# Designing a nanobody against a thiol-disulfide oxidoreductase

The target is a thiol-disulfide oxidoreductase from a Halobacteriovoraceae bacterium.

Target sequence, possibly a single domain: MKKGKILYDSYCKVCNLEIEHYKKIDENNFFEYVDIMGEGFEAKAYNLKTEQVHKYFHVINNENQILIGVDAFAYIWNQLDTFPILQRMYHNKIGNLILNLGYKFFVRFRKYLPRKKCDDNYCNI

Starting nanobody, numbered sequentially like the target: QVQLVETGGGLVQPGGSLRLSCTASGFDFSTHQMTWYRQAPGKQRELVAVIIVQVPYTNYTDSVRGRFTISRDNTKNMVYLQMNSLKPEDTAVYYCNVGFSRSWGQGTQVTVSS

Computed backbone of the complex, before any changes:
């Protein structure tokens, strides 16, 4: 069975906490977790631009469809059966609007979130 | 319950243009991303273009970048694919979809032939 793929930024501390939660509860290994900060990562392999993968959250579902933003998170929540209140919000018209506004703010203010400090030349030698 | 109807395909000469349309129903179109895919004979379905609502984001597979333009009209529940400078390699059945749907429409055939 083809795995879904979650493209994530391991240097974003807040983002990484969420991804670690997904890894912990993904008991059936439904997802492959692809670190966009990893040494061999190439956005072109996914038909994406490097700038876009660093700016927006991407998930590739098991049918090779690319999901971005709130639609990507909702896919994860559904597959892993987690965050039931957020799943209900996603399917509610007003709730979905709130999630989309929240994601818009996240994208706009992402650069102020705590990041892993790394002297990249020395982190994984 | 998701219904997707693709139209606008046809036979065109290389260098020509077509505009595909997709009418979507059965979900709240205005809050979800929309994607165009294509499937050539004997090949797997591949991404062509994606457009989302939450942020100003569009993306295209490399082979169509600069030639195809995705757009949407949330008041009509429609997504469009403007295809310019068509090549024989663009010959395929084109589909639209929303990321959560496992259902596919019939698609619309695009044939680029001299």
């Amino acid at each position: 069975m083809k795995k879904g793929k979650i493209l994530y930024d391991s240097y974003c501390k807040v983002c990484n906490l969420e991804i670690e939660h997904y890894k912990k509860i993904d008991e059936n290994n439904f997802f492959e977790y692809v670190d966009i900060m990893g040494e061999g990562f190439e956005a072109k392999a996914y038909n994406l631009k490097t700038e876009q993968v660093h700016k927006y959250f991407h998930v590739i579902n098991n049918e090779n469809q690319i999901l971005i933003g709130v639609d990507a998170f909702a896919y994860i929540w559904n597959q892993l059966d987690t965050f039931p209140i957020l799943q209900r919000m996603y399917h509610n018209k007003i709730g979905n609007l709130i999630l989309n506004l929240g994601y818009k703010f996240f994208v706009r203010f992402r650069k102020y979130l705590p990041r892993k400090k790394c002297d990249d030349n020395y982190c994984n030698i | 319950q998701v219904q997707l109807v693709e139209t606008g395909g046809g036979l065109v000469q290389p260098g020509g243009s077509l505009r595909l349309s997709c009418t979507a129903s059965g979900f709240d179109f205005s809050t979800h991303q929309m994607t165009w895919y294509r499937q050539a004979p004997g090949k797997q379905r591949e991404l062509v273009a994606v457009i989302i609502v939450q942020v100003p984001y569009t993306n295209y597979t490399d082979s169509v970048r600069g030639r195809f333009t995705i757009s949407r009209d949330n008041t009509k529940n429609m997504v469009y694919l403007q295809m310019n400078s068509l090549k024989p390699e663009d010959t395929a059945v084109y589909y639209c979809n929303v990321g959560f749907s496992r259902s596919w429409g019939q698609g619309t055939q695009v044939t680029v032939s001299s």

All structures and outcomes here are computed by structure prediction, and none has been confirmed by experiment.

## CDR1, CDR2 and the target's strands

What does Gln33Phe do to the starting design, our first reference? The binder's Gln33, in CDR1, hydrogen-bonds to the backbone of target Ile66 and Ile68, rests against Leu67 and Asp71, and bonds to Asp71 through its own backbone. Computed binding goes down sharply, and the variant cannot be placed reliably. A rigid ring may be too bulky beside this strand.

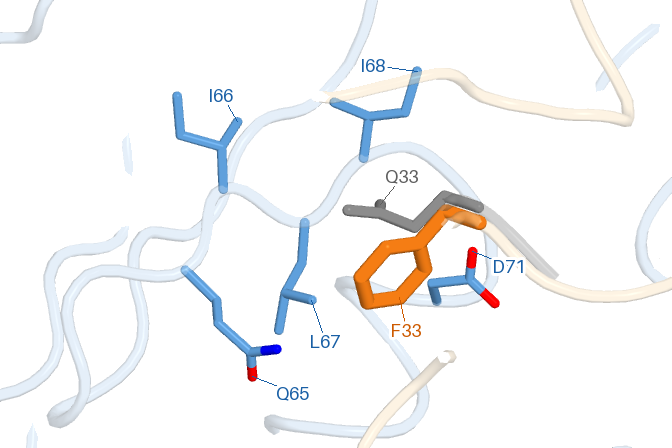
Gln33Phe near target Ile66, Leu67, Ile68 and Asp71, with the old side chain gray, the new one orange and target residues blue. In every panel, a dashed line is a polar contact in that particular model; the description keeps to bonds found in a majority of the models.

How does Val55Thr fare in CDR2, where the binder's valine leans on target Tyr56? The replacement is computed to be unfavorable and leaves the binding geometry uncertain. Threonine keeps valine's shape but trades a methyl for a hydroxyl, so this spot probably prefers a nonpolar group.

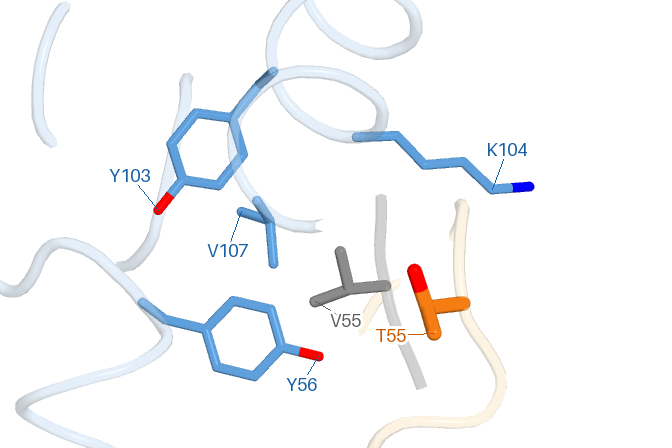
Val55Thr beside target Tyr56, Tyr103 and Lys104.

Can Gln33Arg stand in for the glutamine that bonds to the target's strand and touches its Asp71? It is predicted to be severely damaging, with no trustworthy pose. A nearby acid might seem to invite arginine, but the long, charged side chain may have too little room.

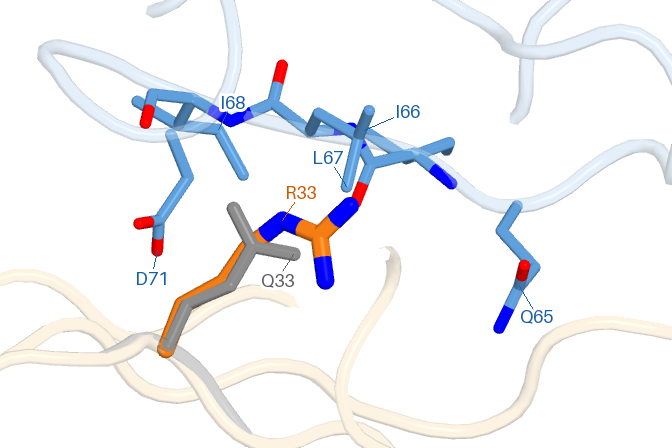
Gln33Arg laid onto the reference pose, near target Ile66, Ile68 and Asp71.

What follows from Tyr57Val? The binder's Tyr57, in CDR2, nestles among target Gln52, Tyr56, His58 and Ile68 and hydrogen-bonds to His58. The variant is a poorer predicted binder, and its position is unresolved. Valine likely cannot span this patch, and it has no hydroxyl to offer the histidine.

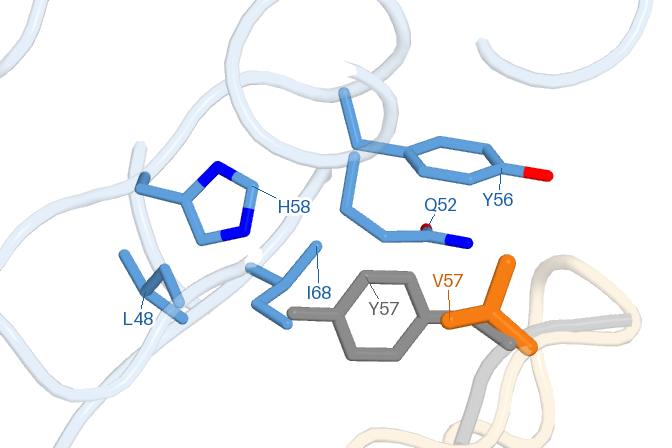
Tyr57Val among target Gln52, Tyr56, His58 and Ile68.

What if Gln33Met, Tyr57Phe, Asn59Asp and Gly99Phe come together? Besides the Gln33 and Tyr57 contacts above, the binder's Asn59 bonds to the backbone of target Asn47 and touches Gln52, while its Gly99 skims target Asn61, Gln65 and Leu67. The set is predicted to diminish binding greatly, and no dependable complex emerges. Lost hydrogen bonds or crowding at position 99 could be responsible, but the replacements cannot be judged separately.

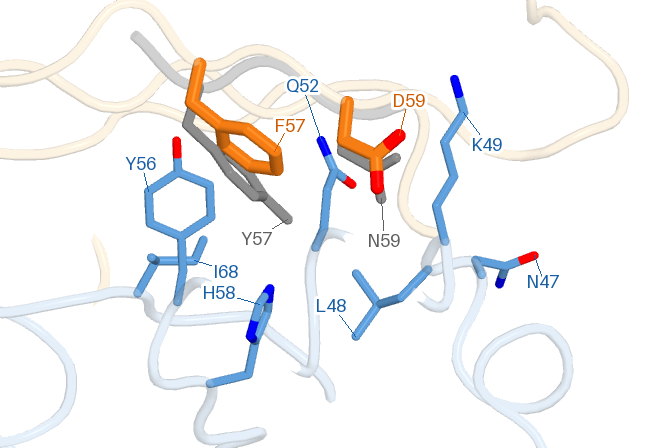
Tyr57Phe and Asn59Asp laid onto the reference pose, near target Asn47, Gln52 and His58.

## CDR3 and the helices around target Tyr75 and Tyr90

How much does a hydroxyl matter in Phe100Tyr? The binder's Phe100, in CDR3, only grazes target Tyr90. The replacement is predicted to boost binding greatly, and this variant becomes the reference.

The tyrosine settles against target Leu67, Ala74, Tyr75, Asn78 and Tyr90. Elsewhere, binder Asp28 gains a salt bridge to target Lys93, and binder Thr31 reaches target Leu97 and bonds through its backbone to Asn100. The framework loses its hydrogen bond to target Asn47 and its packing against Lys49. A ring with a polar tip probably suits this partly polar pocket and shifts how the whole nanobody sits.

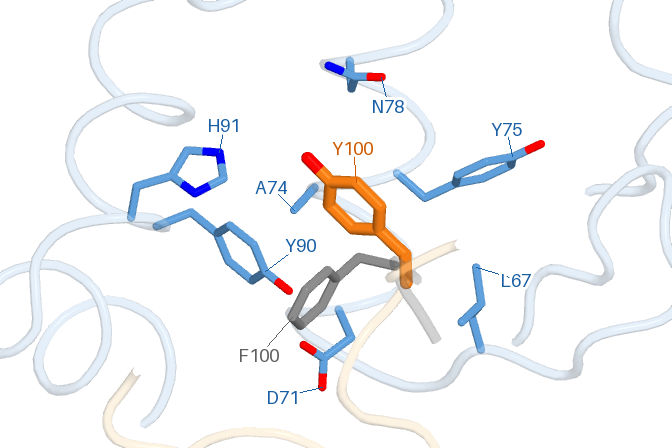
Phe100Tyr among target Leu67, Ala74, Tyr75, Asn78 and Tyr90.

Where do Ile52Asp, Thr58Ala, Ser101Asn and Arg102Phe lead? In CDR2, Ile52 touches target Ile68, and the Thr58 backbone bonds to target Gln52. In CDR3, Ser101 brushes target Gln65, and Arg102 brushes target Glu63 and Tyr75. Computed binding goes down.

Binder Ala58 keeps the backbone bond, Asn101 remains marginal, and Phe102 rests on target Tyr75. Binder Asp52 still meets target Ile68 but puts a negative charge near Asp71, while binder Val50 loses its hold on Ile68. Charge repulsion is a plausible cause, though this trial does not isolate it.

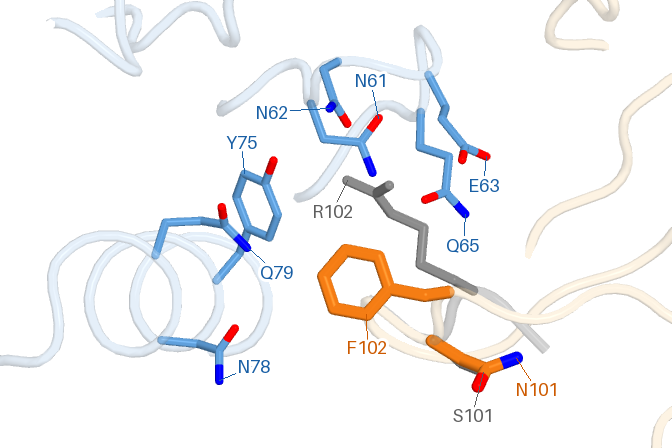
Arg102Phe and Ser101Asn near target Glu63, Gln65 and Tyr75.

## Target Asp71 and the helix carrying Asn100

What happens with Thr31Val, His32Asn, Gln33Lys and Ile52Val? The binder's Thr31 bonds to target Asn96 and Asn100, its His32 bonds to target Asp71 and Tyr90, and its Gln33 and Ile52 meet the strand at target Ile68. The combination is computed to be highly unfavorable, with no well-defined docking. It alters much of CDR1's hydrogen bonding at once, and lysine may share arginine's difficulty at position 33.

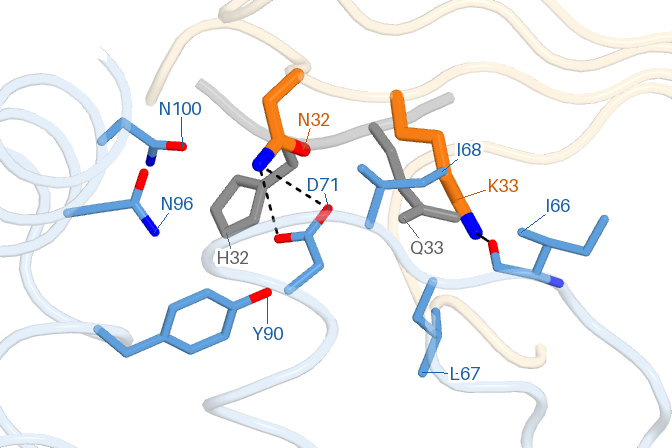
Gln33Lys and His32Asn near target Ile68, Asp71 and Tyr90.

What does the extra carbon of Val55Ile do? In the current reference, the binder's Val55 lies against target Tyr56, Tyr103 and Lys104. The replacement is predicted to be advantageous and is carried into a new reference.

Isoleucine has the same neighbors and probably fills the space between them more fully, in keeping with the nonpolar preference suggested by threonine. Binder Ser101 also gains a backbone bond to target Gln65, while binder Pro56 loses one to target Tyr56.

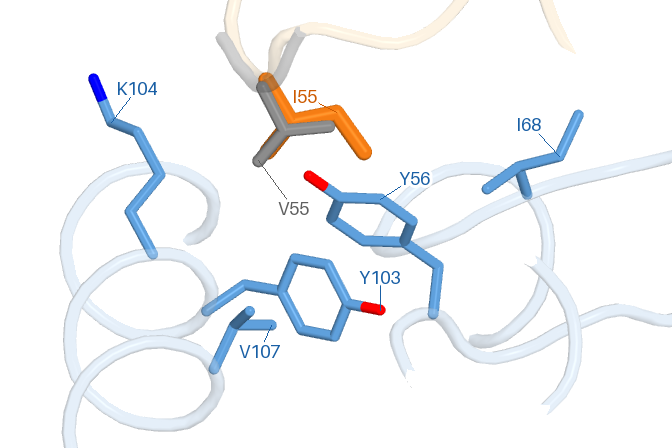
Val55Ile among target Tyr56, Tyr103 and Lys104.

How does the interface respond to Gln54Ser, where the binder's CDR2 glutamine rests on target Asn100? The replacement is predicted to be tolerated, with essentially no change, and the reference stays. Serine keeps the contact and hydrogen-bonds to that asparagine, so a short polar group seems sufficient.

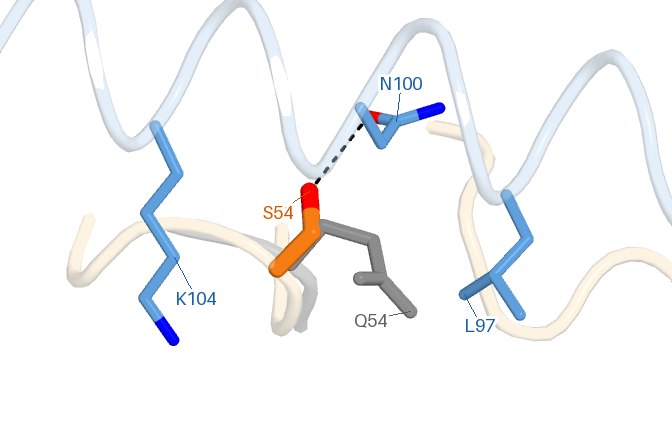
Gln54Ser beside target Leu97, Asn100 and Lys104.

What about Gln33Leu, at the glutamine that bonds to the backbone of target Ile66 and Ile68? This variant is a poorer predicted binder. Leucine still touches target Leu67 and Asp71 and keeps the backbone bond to Asp71, so it appears to fit. Losing the side-chain hydrogen bonds to the strand is the likely cost in this setting.

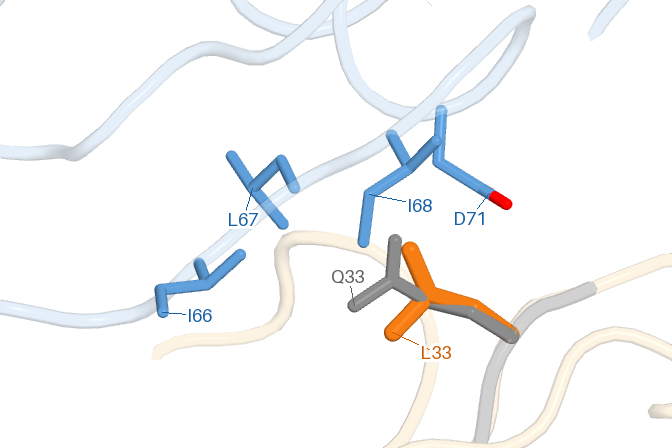
Gln33Leu beside target Ile66, Leu67, Ile68 and Asp71.

## The target's Glu63 loop and the neighboring surface

What does Arg102Gln change? The binder's Arg102 now forms a salt bridge with target Glu63 and hydrogen bonds with Asn62 and Tyr75. Computed binding stays about level, and the reference is retained. Glutamine bonds to target Asn62 and Glu63 and lies against the latter, which suggests that neutral hydrogen bonds can substitute for the charge pair.

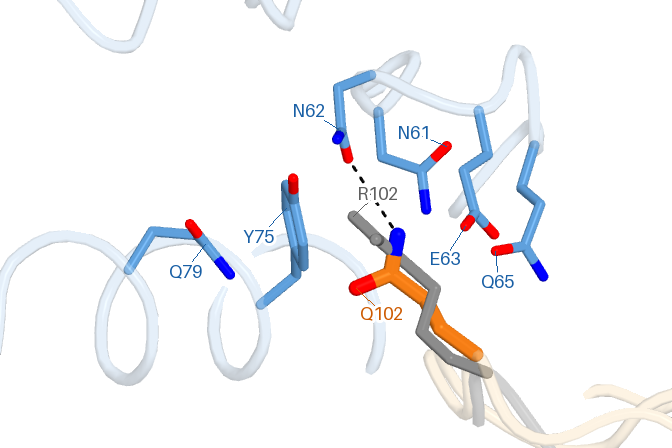
Arg102Gln near target Asn62, Glu63 and Tyr75.

How do His32Met, Val50Leu, Ile55Met and Arg102Ser act together? The binder's His32 touches and bonds to target Tyr90, and its Val50 just reaches target Ile68. Its Ile55 meets target Tyr56, Tyr103 and Lys104, and its Arg102 holds the Glu63 loop. The set is predicted to diminish binding.

Binder Leu50 gains packing against target Ile66 and Ile68. However, Met32 touches target Tyr90 without bonding, Met55 loses target Lys104, and Ser102 hardly reaches target Glu63. Together these losses probably outweigh the gain.

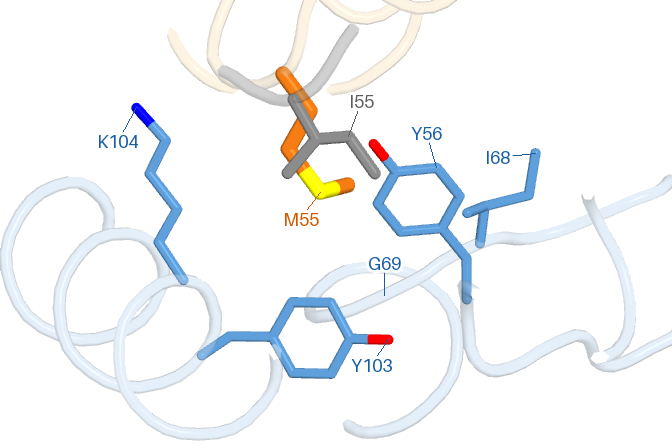
Ile55Met near target Tyr56, Tyr103 and Lys104.

What comes of His32Asn, Gln33Arg, Ile52Val and Arg102Glu? The original residues engage target Tyr90, the Ile66 to Ile68 strand, Ile68 and the Glu63 loop, respectively. Computed binding goes down steeply.

Binder Asn32 bonds to target Asp71, Asn96 and Asn100 instead, and Val52 still touches target Ile68. Binder Arg33 lacks glutamine's bonds to the strand, and Glu102 faces the like charge of target Glu63. The bonds from binder Thr31 and Ser101 to target Asn96 and Gln65 also disappear. Arginine at 33 is already unfavorable alone, and repulsion may add to the cost.

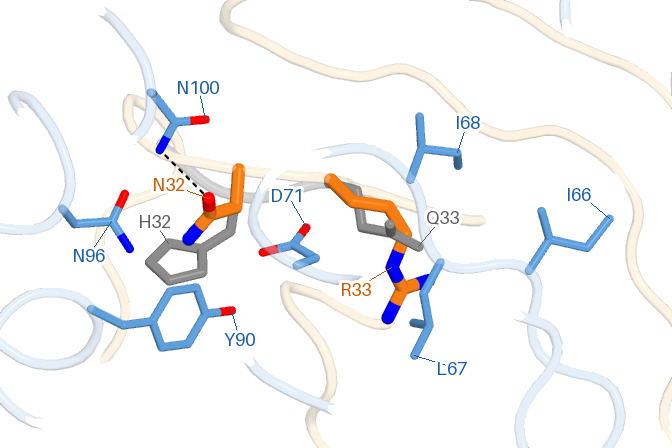
Gln33Arg and His32Asn near target Ile68, Asp71, Asn96 and Asn100.

## CDR3 between target Gln65 and Tyr90

What is the effect of Ser101Pro, given that the serine's backbone bonds to target Gln65? It is predicted to be very damaging. That bond is lost, and proline makes only glancing contact with target Tyr90. Binder Asn97 and Tyr100 find new bonds to target Gln65 and Tyr90, but Tyr100 leaves target Leu67 and binder His32 no longer rests on Tyr90. Proline's restricted backbone probably reshapes CDR3.

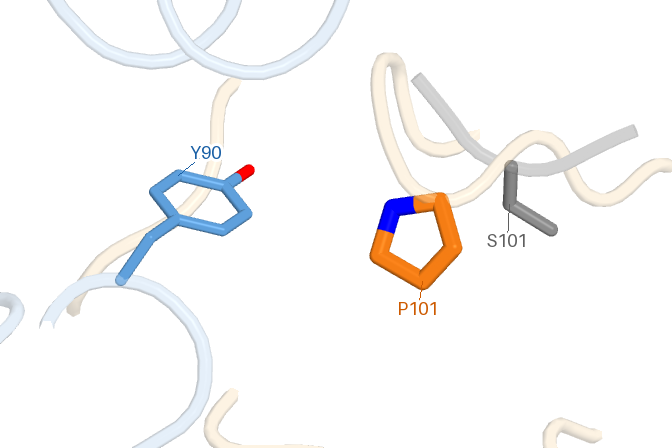
Ser101Pro with target Tyr90.

How does Tyr100Thr compare with a tyrosine that contacts target Leu67, Ala74, Tyr75, Asn78 and Tyr90? It is computed to be unfavorable. Threonine touches target Leu67, Asp71 and Tyr75 but misses the rest of the pocket. Taken with the phenylalanine result, this suggests that both the ring and its hydroxyl matter.

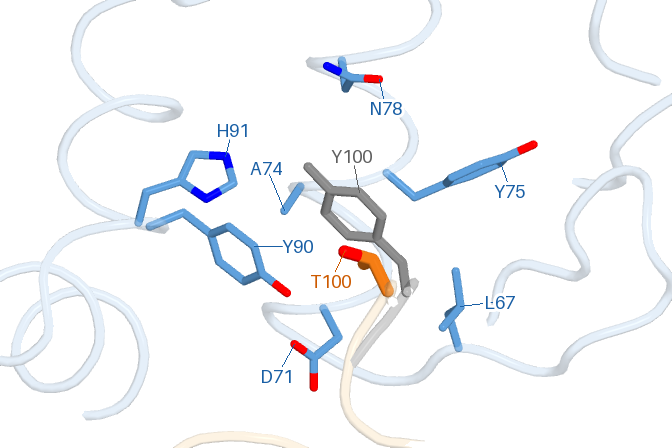
Tyr100Thr among target Leu67, Asp71, Tyr75 and Tyr90.

What do Thr31Glu, Gln33Glu, Tyr100Gly and Ser101Gly do as a group? The original residues meet target Asn96 and Leu97, the strand beside Asp71, the Tyr75 pocket and Gln65, respectively. The variant is a far poorer predicted binder and has no credible placement. The glycines likely empty the pocket and loosen CDR3, while binder Glu33 could repel target Asp71, though their separate shares are unknown.

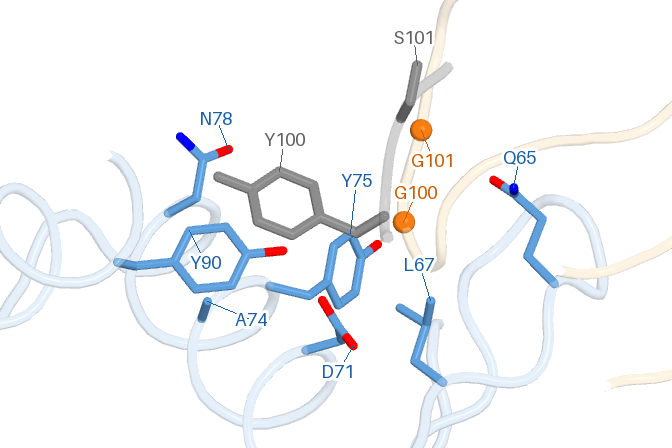
Tyr100Gly and Ser101Gly laid onto the reference pose, near target Gln65, Tyr75 and Tyr90.

## Target Gln52, Ile68 and Asn100

What results from combining Gln33Leu, Gln54Ser, Thr58Ile and Arg102Gln? The binder's Gln33 bonds to the target's strand, and its Gln54 touches target Asn100. Its Thr58 backbone bonds to target Gln52, and its Arg102 pairs with target Glu63. Computed binding goes up, and all four replacements enter the reference.

Binder Leu33 now touches target Ile68 as well as Leu67 and Asp71. Ser54 and Gln102 bond as they do singly, Ile58 keeps the backbone bond, and binder Thr31 loses its packing against target Asn96. These contacts do not clearly explain the gain. Alone, Gln33Leu is unfavorable and Gln54Ser and Arg102Gln are neutral. Thr58Ile is never tried alone, so either it or an interplay among the replacements could be responsible.

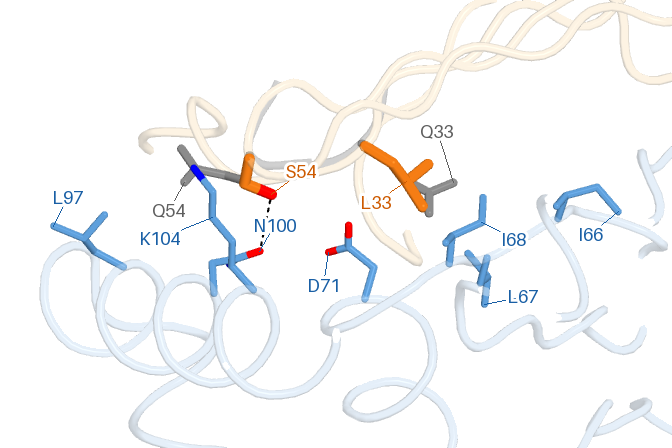
Gln33Leu and Gln54Ser near target Leu67, Ile68, Asp71 and Asn100.

How does Ser54Arg fare, where the binder's serine touches and hydrogen-bonds to target Asn100? It is predicted to diminish binding. Arginine lies along target Leu97 and Asn100 without that bond, and binder Leu33 loses contact with target Ile68. Since glutamine does about as well as serine without the bond, arginine's bulk or charge is the likelier problem.

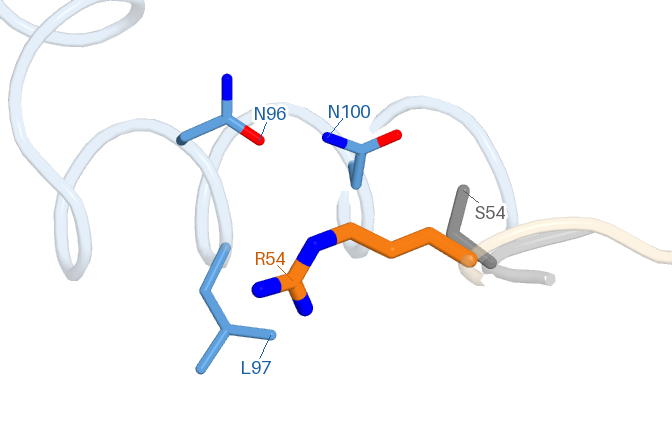
Ser54Arg beside target Asn96, Leu97 and Asn100.

## The complex as a whole

The best design carries Gln33Leu, Gln54Ser, Val55Ile, Thr58Ile, Phe100Tyr and Arg102Gln. It is a far better predicted binder than the starting nanobody, with a confidently modelled interface.

Its sequence: QVQLVETGGGLVQPGGSLRLSCTASGFDFSTHLMTWYRQAPGKQRELVAVIIVSIPYINYTDSVRGRFTISRDNTKNMVYLQMNSLKPEDTAVYYCNVGYSQSWGQGTQVTVSS

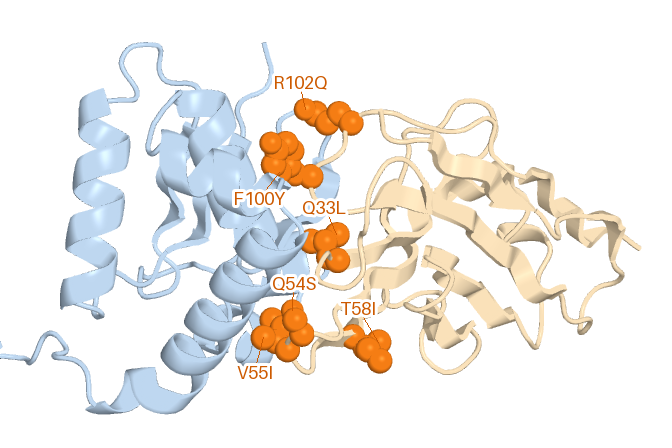
The final complex, with the target pale blue, the binder pale orange and side chains that differ from the start as orange spheres.

## What this target wants from a binder

The predictions most strongly favor tyrosine at binder position 100, filling the pocket of target Leu67, Ala74, Tyr75, Asn78 and Tyr90 and, in the final model, bonding to His91. In CDR2 they favor nonpolar isoleucine at 55, against target Tyr56, Tyr103 and Lys104, and tyrosine at 57, reaching target His58 and Ile68.

Binder position 33 suits a medium-sized, uncharged side chain beside the target's strand: glutamine, or leucine when accompanied by the changes at 54, 58 and 102. Neutral polar residues serve at 54, facing target Asn100, and either glutamine or arginine serves at 102, facing target Glu63.

The predictions disfavor phenylalanine or arginine at binder position 33, threonine at 55, arginine at 54, proline at 101, and small residues in place of the tyrosines at 57 and 100. Acidic side chains near target Asp71 or Glu63 also look best avoided, although that evidence comes only from combined replacements.